Researcher: The target is a RusA family crossover junction endodeoxyribonuclease from Helicobacter sp., possibly just one domain of it, and the binder is a nanobody.

Target sequence: MQKATLKQDIKPTKKPIALSVHWIKKDRRKRDIDNILKPILDALNGIAYYDDSQVTELFVKRQQGAQECLEITIKQL

Starting design: QVQLVESGGGSVQAGGSLRLSCAASGNILNYILMGWFRQGPGKEREGVASIITRNGKTYYTDSVKGRFTISQDNAKNTIYLQMNSLKPEDTAMYFCAGLRIIGSSEYEQVPRLYWGRGTQVTVSS

In silico complex, binder last:
Amino acid sequence: MQKATLKQDIKPTKKPIALSVHWIKKDRRKRDIDNILKPILDALNGIAYYDDSQVTELFVKRQQGAQECLEITIKQL
Amino acid sequence: QVQLVESGGGSVQAGGSLRLSCAASGNILNYILMGWFRQGPGKEREGVASIITRNGKTYYTDSVKGRFTISQDNAKNTIYLQMNSLKPEDTAMYFCAGLRIIGSSEYEQVPRLYWGRGTQVTVSS
């Protein structure tokens, strides 16, 4: 697992972005995702991309599991 | 080492108030998004409130709108959750979470979510 130094002035890209949000829950429910996804998209504006229209691939996975956690990945396409 | 440390939990009667604090071990502005999750007895962990640290925009789950307020104090590298008009259903372990972007270039940006250990809030009727 590679460790990288946090950069405060990370420049956003104009290229398309794939965003994955993986929410592992004990029960499969659809309604919680709006409460999580919108803040994430808004926080990435100006950091990972300039406009959320650049998010051309969005993967949201809700999975039943023993340990609840939230995983987020960003990939430039 | 990155640490988020919650405090301010406790027991209170319904209608009461509590303020939770989450102190970051480093500069709070290194987190692009910070917030609170909670997990009640027999329930799944849910988002409660969040704040975008660079512009102060806030978000709330419907069940707490008008009762809870998230805020930040950059000088203290801390976010707060002011909880008013508490109800028994607000009883939960409350977790602070913070999202950082860690990357070596503009092409490799890795979001990393950090969690605190939680603070218990108990609301009795």

How does this design sit on the target?

Modeller: It has no reliably predicted placement. The structures and binding changes discussed here are all computed, not measured in a lab. Numbering runs sequentially along each chain, with no antibody scheme.

Researcher: What does L to W at position 33, in the binder's CDR1, do?

Modeller: The candidate ranks worse than the start, so L33 stays. Tryptophan is much bulkier than leucine, but neither design is placed reliably enough to blame a particular contact.

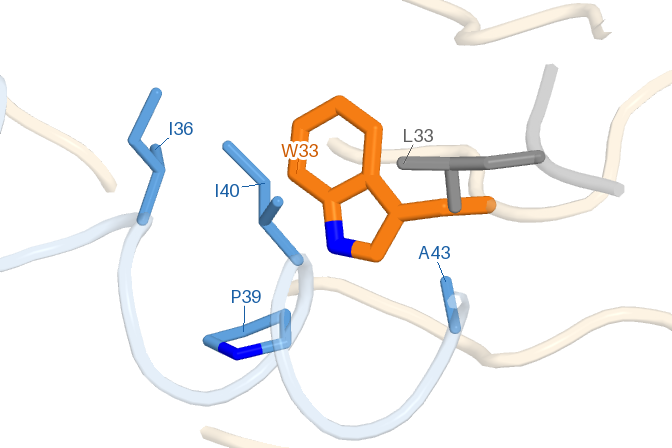
L to W at position 33, with the old side chain gray, the new one orange, and target I36, P39, I40 and A43 blue. The close-ups each come from a single predicted structure, whose polar contacts are dashed; some don't hold up in repeat predictions, and the text doesn't count them.

Researcher: And L to F at position 33?

Modeller: This too is predicted to bind worse than the start. The position may disfavor aromatic rings, though there is no trustworthy pose to show why.

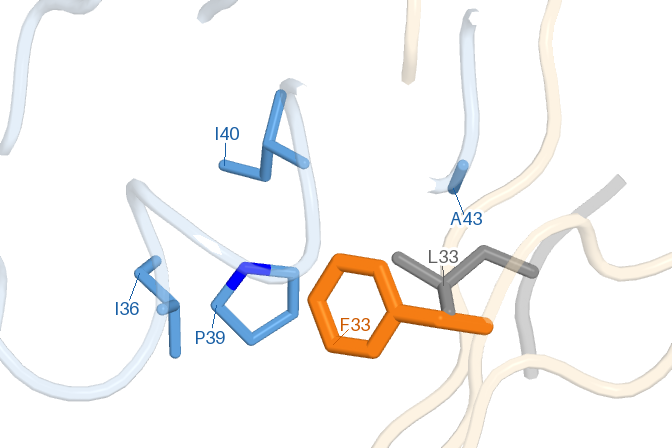
L to F at position 33, with target I36, P39, I40 and A43.

Researcher: What about R to K at position 54, in CDR2?

Modeller: It ranks about the same, so the starting design stands. The swap preserves the positive charge, and the binder's placement remains uncertain.

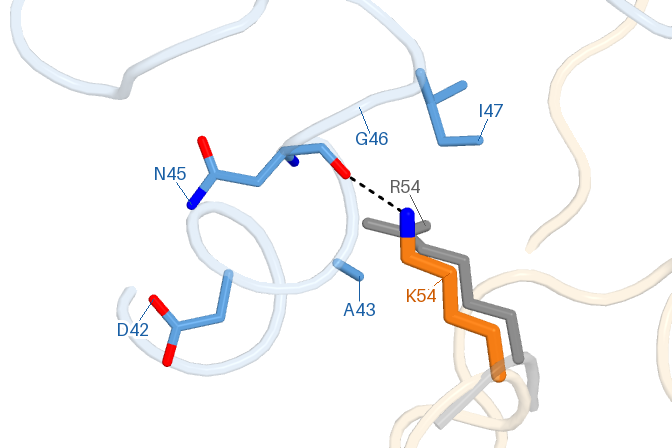
R to K at position 54, with target D42, A43, N45, G46 and I47.

Researcher: How does Q to M at position 109, in CDR3, fare?

Modeller: It is expected to enhance affinity and becomes the best design so far. A credible pose emerges, with M109 nestled against target I10, I47, A48 and I74, and a hydrogen bond joining its backbone to that of I74. This nonpolar patch probably suits methionine better than glutamine's polar amide.

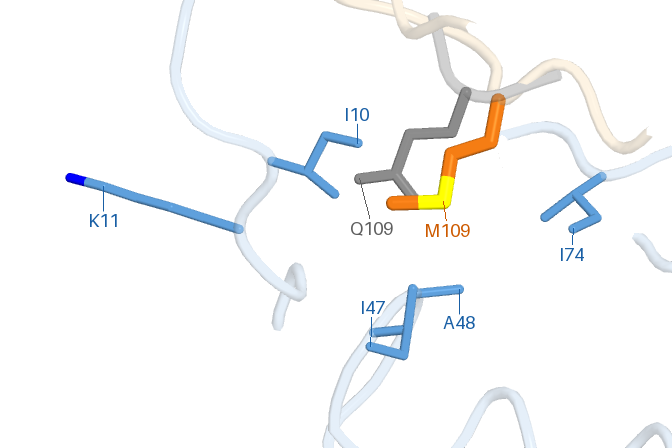
Q to M at position 109, with target I10, I47, A48 and I74.

Researcher: With M109 in place, what about P to L at position 111, in the same loop?

Modeller: The candidate ranks far better, and L111 is carried forward. Proline already touched target I72 and I74. Leucine keeps both, reaches target L44 and forms a backbone hydrogen bond with I72. Unlike proline, it has a backbone NH to donate, which may help CDR3 pair with this target strand.

The pose also shifts. Binder E108 meets target T73 and binder R112 forms a salt bridge with target E71, while binder F37 leaves target W23 and binder E44 leaves target K26 and D27. The gain may therefore reflect more than leucine's own contacts.

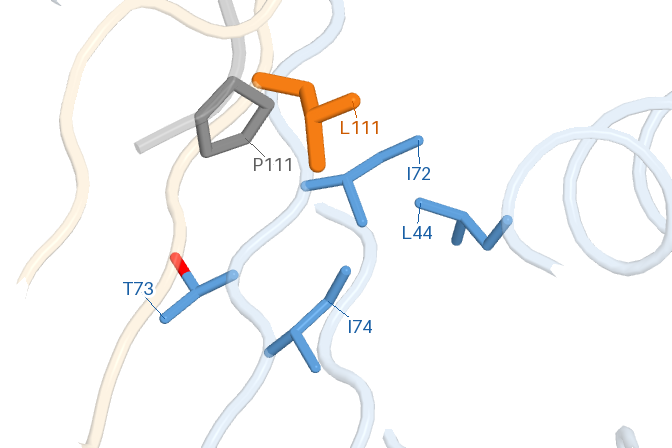
P to L at position 111, with target L44, I72, T73 and I74.

Researcher: What happens with N to L at position 30, in CDR1?

Modeller: Predicted binding hardly changes, so N30 stays. Asparagine only grazes target L6, and leucine finds no consistent partner.

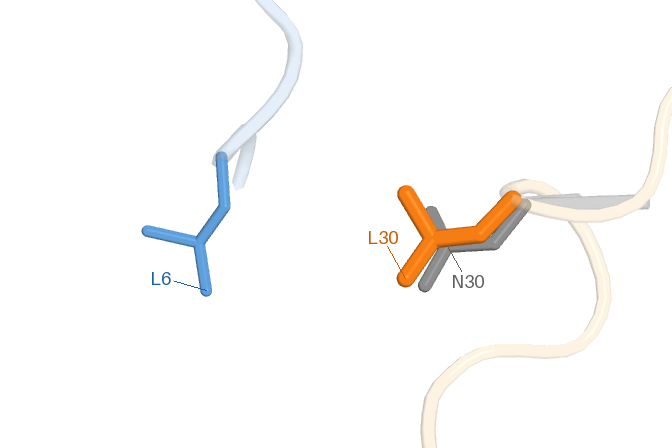
N to L at position 30, with target L6.

Researcher: And M to Y at position 109?

Modeller: That swap is expected to reduce affinity, so M109 is retained. Tyrosine keeps the packing and backbone bond with target I74 and touches I10, but loses I47 and A48. A rigid ring seems to fit this patch less well than a flexible chain.

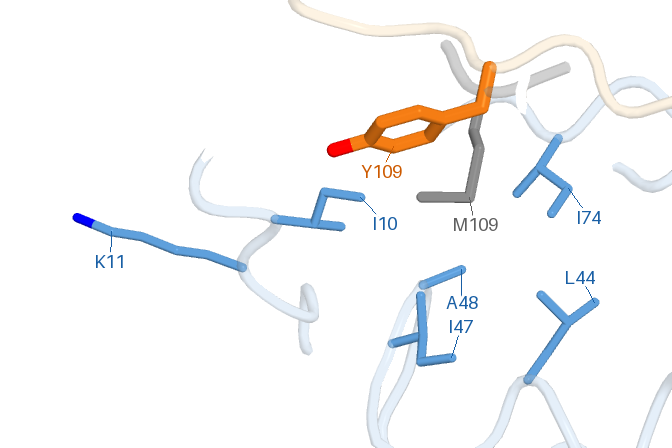
M to Y at position 109, with target I10, I47, A48 and I74.

Researcher: What does Y to R at position 59, in CDR2, do?

Modeller: It ranks about level with the best design so far, which keeps Y59. Both side chains rest on target P39, and arginine replaces a hydrogen bond to target D42 with a salt bridge. However, it sits near the target's positive K38, and binder R45 now approaches target R31. Binder M109 and L111 also lose target A48 and L44, respectively. These costs may cancel the bridge's benefit.

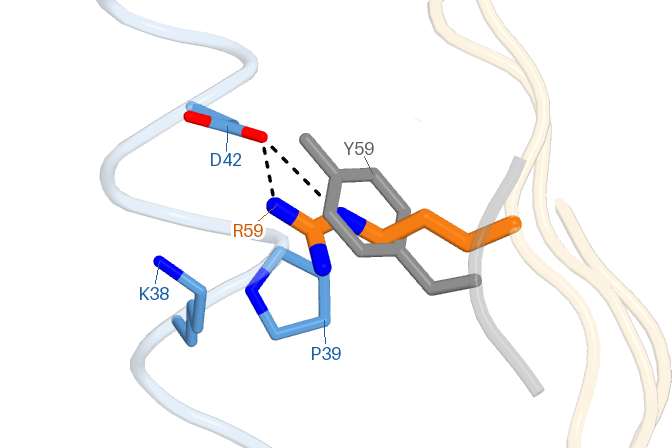
Y to R at position 59, with target K38, P39 and D42.

Researcher: How about Y to F at position 107, in CDR3?

Modeller: Expected affinity is much the same, and Y107 stays. Either residue bonds backbone to backbone with target Q76, an interaction that needs no hydroxyl.

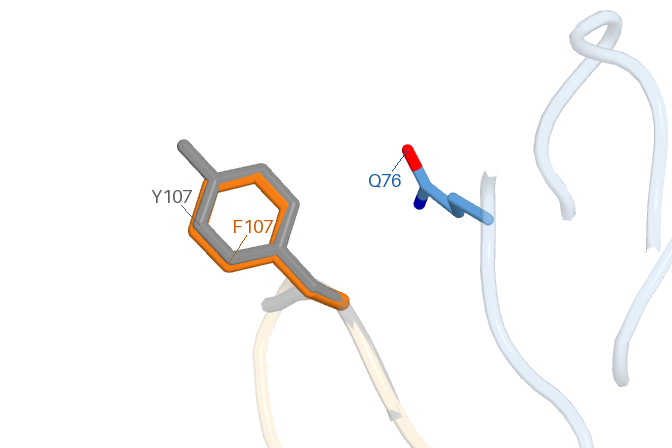
Y to F at position 107, with target Q76.

Researcher: And next door, E to D at position 108?

Modeller: The ranking barely moves, so E108 remains. Glutamate lies against target T73, whereas the shorter aspartate only brushes I74, K75 and Q76. The T73 contact apparently contributes little.

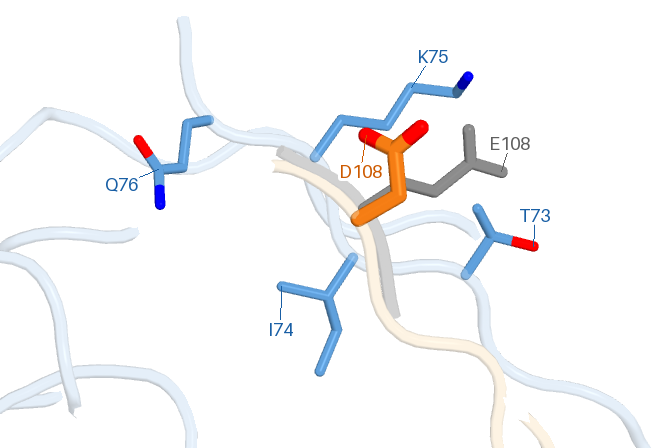
E to D at position 108, with target T73, I74, K75 and Q76.

Researcher: What comes of L to F at position 29, in CDR1?

Modeller: It is predicted to bind about equally well and is not kept. Leucine has no lasting contact with the target, and the larger ring merely skims target L6.

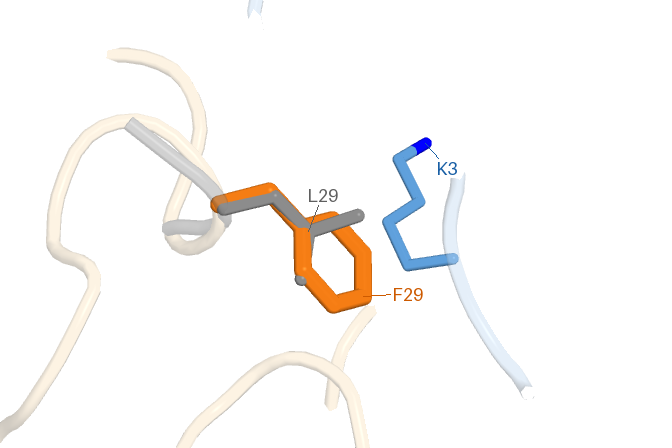
L to F at position 29, with target K3.

Researcher: What about G to P at position 103, in CDR3?

Modeller: The candidate ranks similarly, leaving G103 in place. Glycine has a glancing contact with target A4. Proline leans on target K3, but the backbone bond between binder Y107 and target Q76 disappears, possibly an even trade.

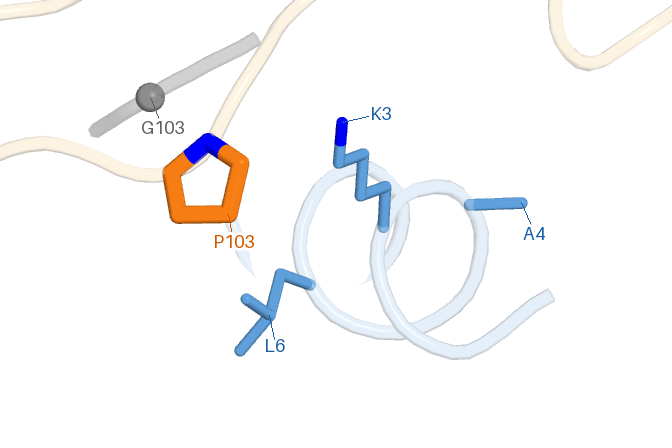
G to P at position 103, with target K3, A4 and L6.

Researcher: How does S to Y at position 50, in CDR2, fare?

Modeller: It is predicted to bind better, and Y50 joins M109 and L111 in the best design so far. Serine scarcely reached target P39. Tyrosine lies against N35, I36 and P39 on the target helix and hydrogen bonds to N35, while the backbone of binder G47 gains its own bond to N35. The ring likely fills space that serine left empty, with a hydroxyl suited to the polar neighbor.

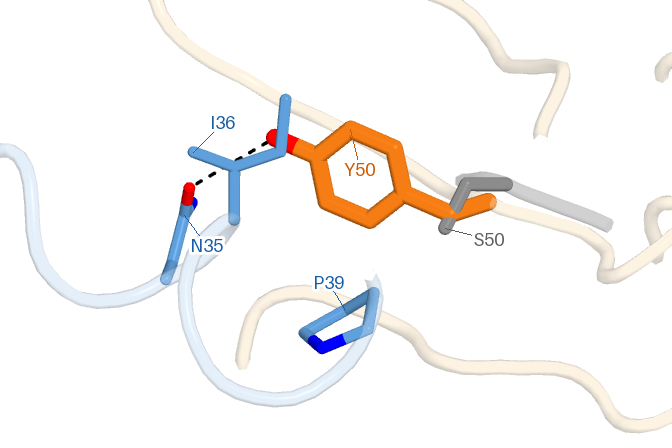
S to Y at position 50, with target N35, I36 and P39.

Researcher: On that design, what does L to I at position 33 do?

Modeller: It ranks worse, so leucine is kept. L33 contacts target P39 and I40, while isoleucine holds only P39. Target N35 also loses its hydrogen bonds to binder G47 and Y50, and its packing with Y50. Branching closer to the backbone may disturb how this whole face meets the helix.

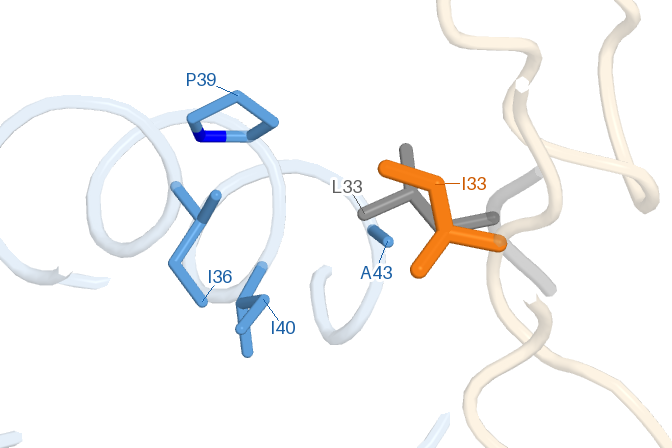
L to I at position 33, with target I36, P39, I40 and A43.

Researcher: And R to V at position 100, in CDR3?

Modeller: No real change in affinity is expected, and R100 stays. Valine removes a positive charge near target K7 but makes no stable contact itself, so that repulsion was probably minor.

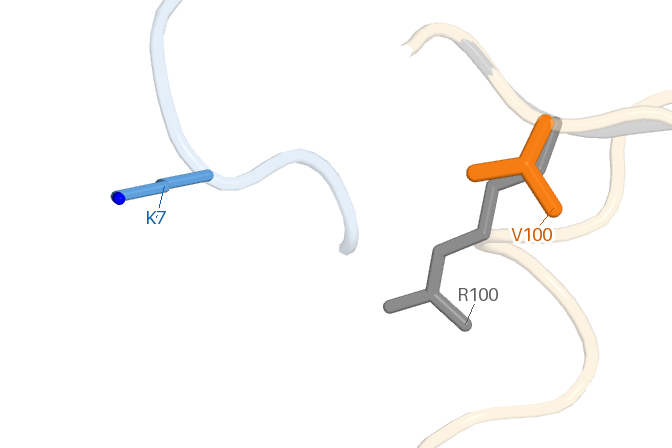
R to V at position 100, with target K7.

Researcher: What happens with L to M at position 113, also in CDR3?

Modeller: The two rank about equally, so L113 remains. Both side chains touch target L70, and the backbone bond to it persists. Binder R45 picks up a contact with target E68, without evident benefit.

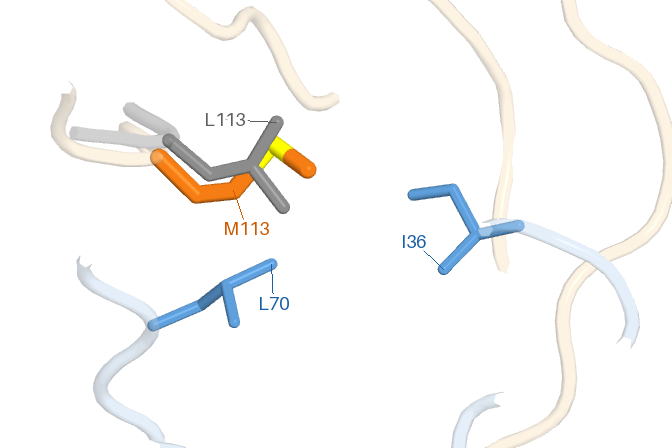
L to M at position 113, with target I36 and L70.

Researcher: Which design is best overall?

Modeller: The one combining S to Y at position 50, Q to M at position 109 and P to L at position 111. It ranks far better than the start, and its interface is confidently predicted.

Final design: QVQLVESGGGSVQAGGSLRLSCAASGNILNYILMGWFRQGPGKEREGVAYIITRNGKTYYTDSVKGRFTISQDNAKNTIYLQMNSLKPEDTAMYFCAGLRIIGSSEYEMVLRLYWGRGTQVTVSS

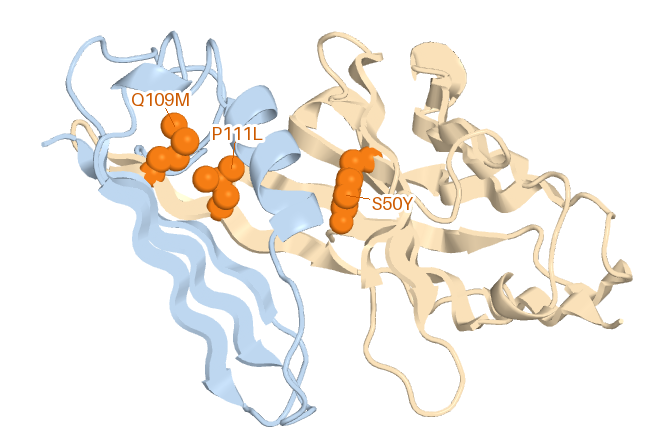
The whole final complex, with the target pale blue, the binder pale orange and the side chains that differ from the start as orange spheres.

Researcher: What does this target want from a binder?

Modeller: The predictions favor a CDR3 that runs along the target strand, with binder Y107, M109, L111 and L113 bonding backbone to backbone with target Q76, I74, I72 and L70, respectively. Position 109 does best with flexible, nonpolar methionine reaching target I47 and A48, and position 111 with leucine, which offers a free backbone NH and reaches target L44.

Against the target helix, they favor leucine at binder position 33 and a large ring capable of hydrogen bonding at 50. Salt bridges link binder E44, K57 and R112 to target K25, D42 and E71, respectively, though no swap isolates their worth.

The predictions argue against proline at binder position 111, glutamine or tyrosine at 109, and isoleucine at 33. Aromatic rings at 33 also rank worse, though only the starting design, with its uncertain pose, tests them. They show little to gain from the swaps at 29, 30, 59, 100 and 103, or the conservative ones at 54, 107, 108 and 113. What they favor most is backbone pairing with the strand, supported by closely fitting nonpolar side chains.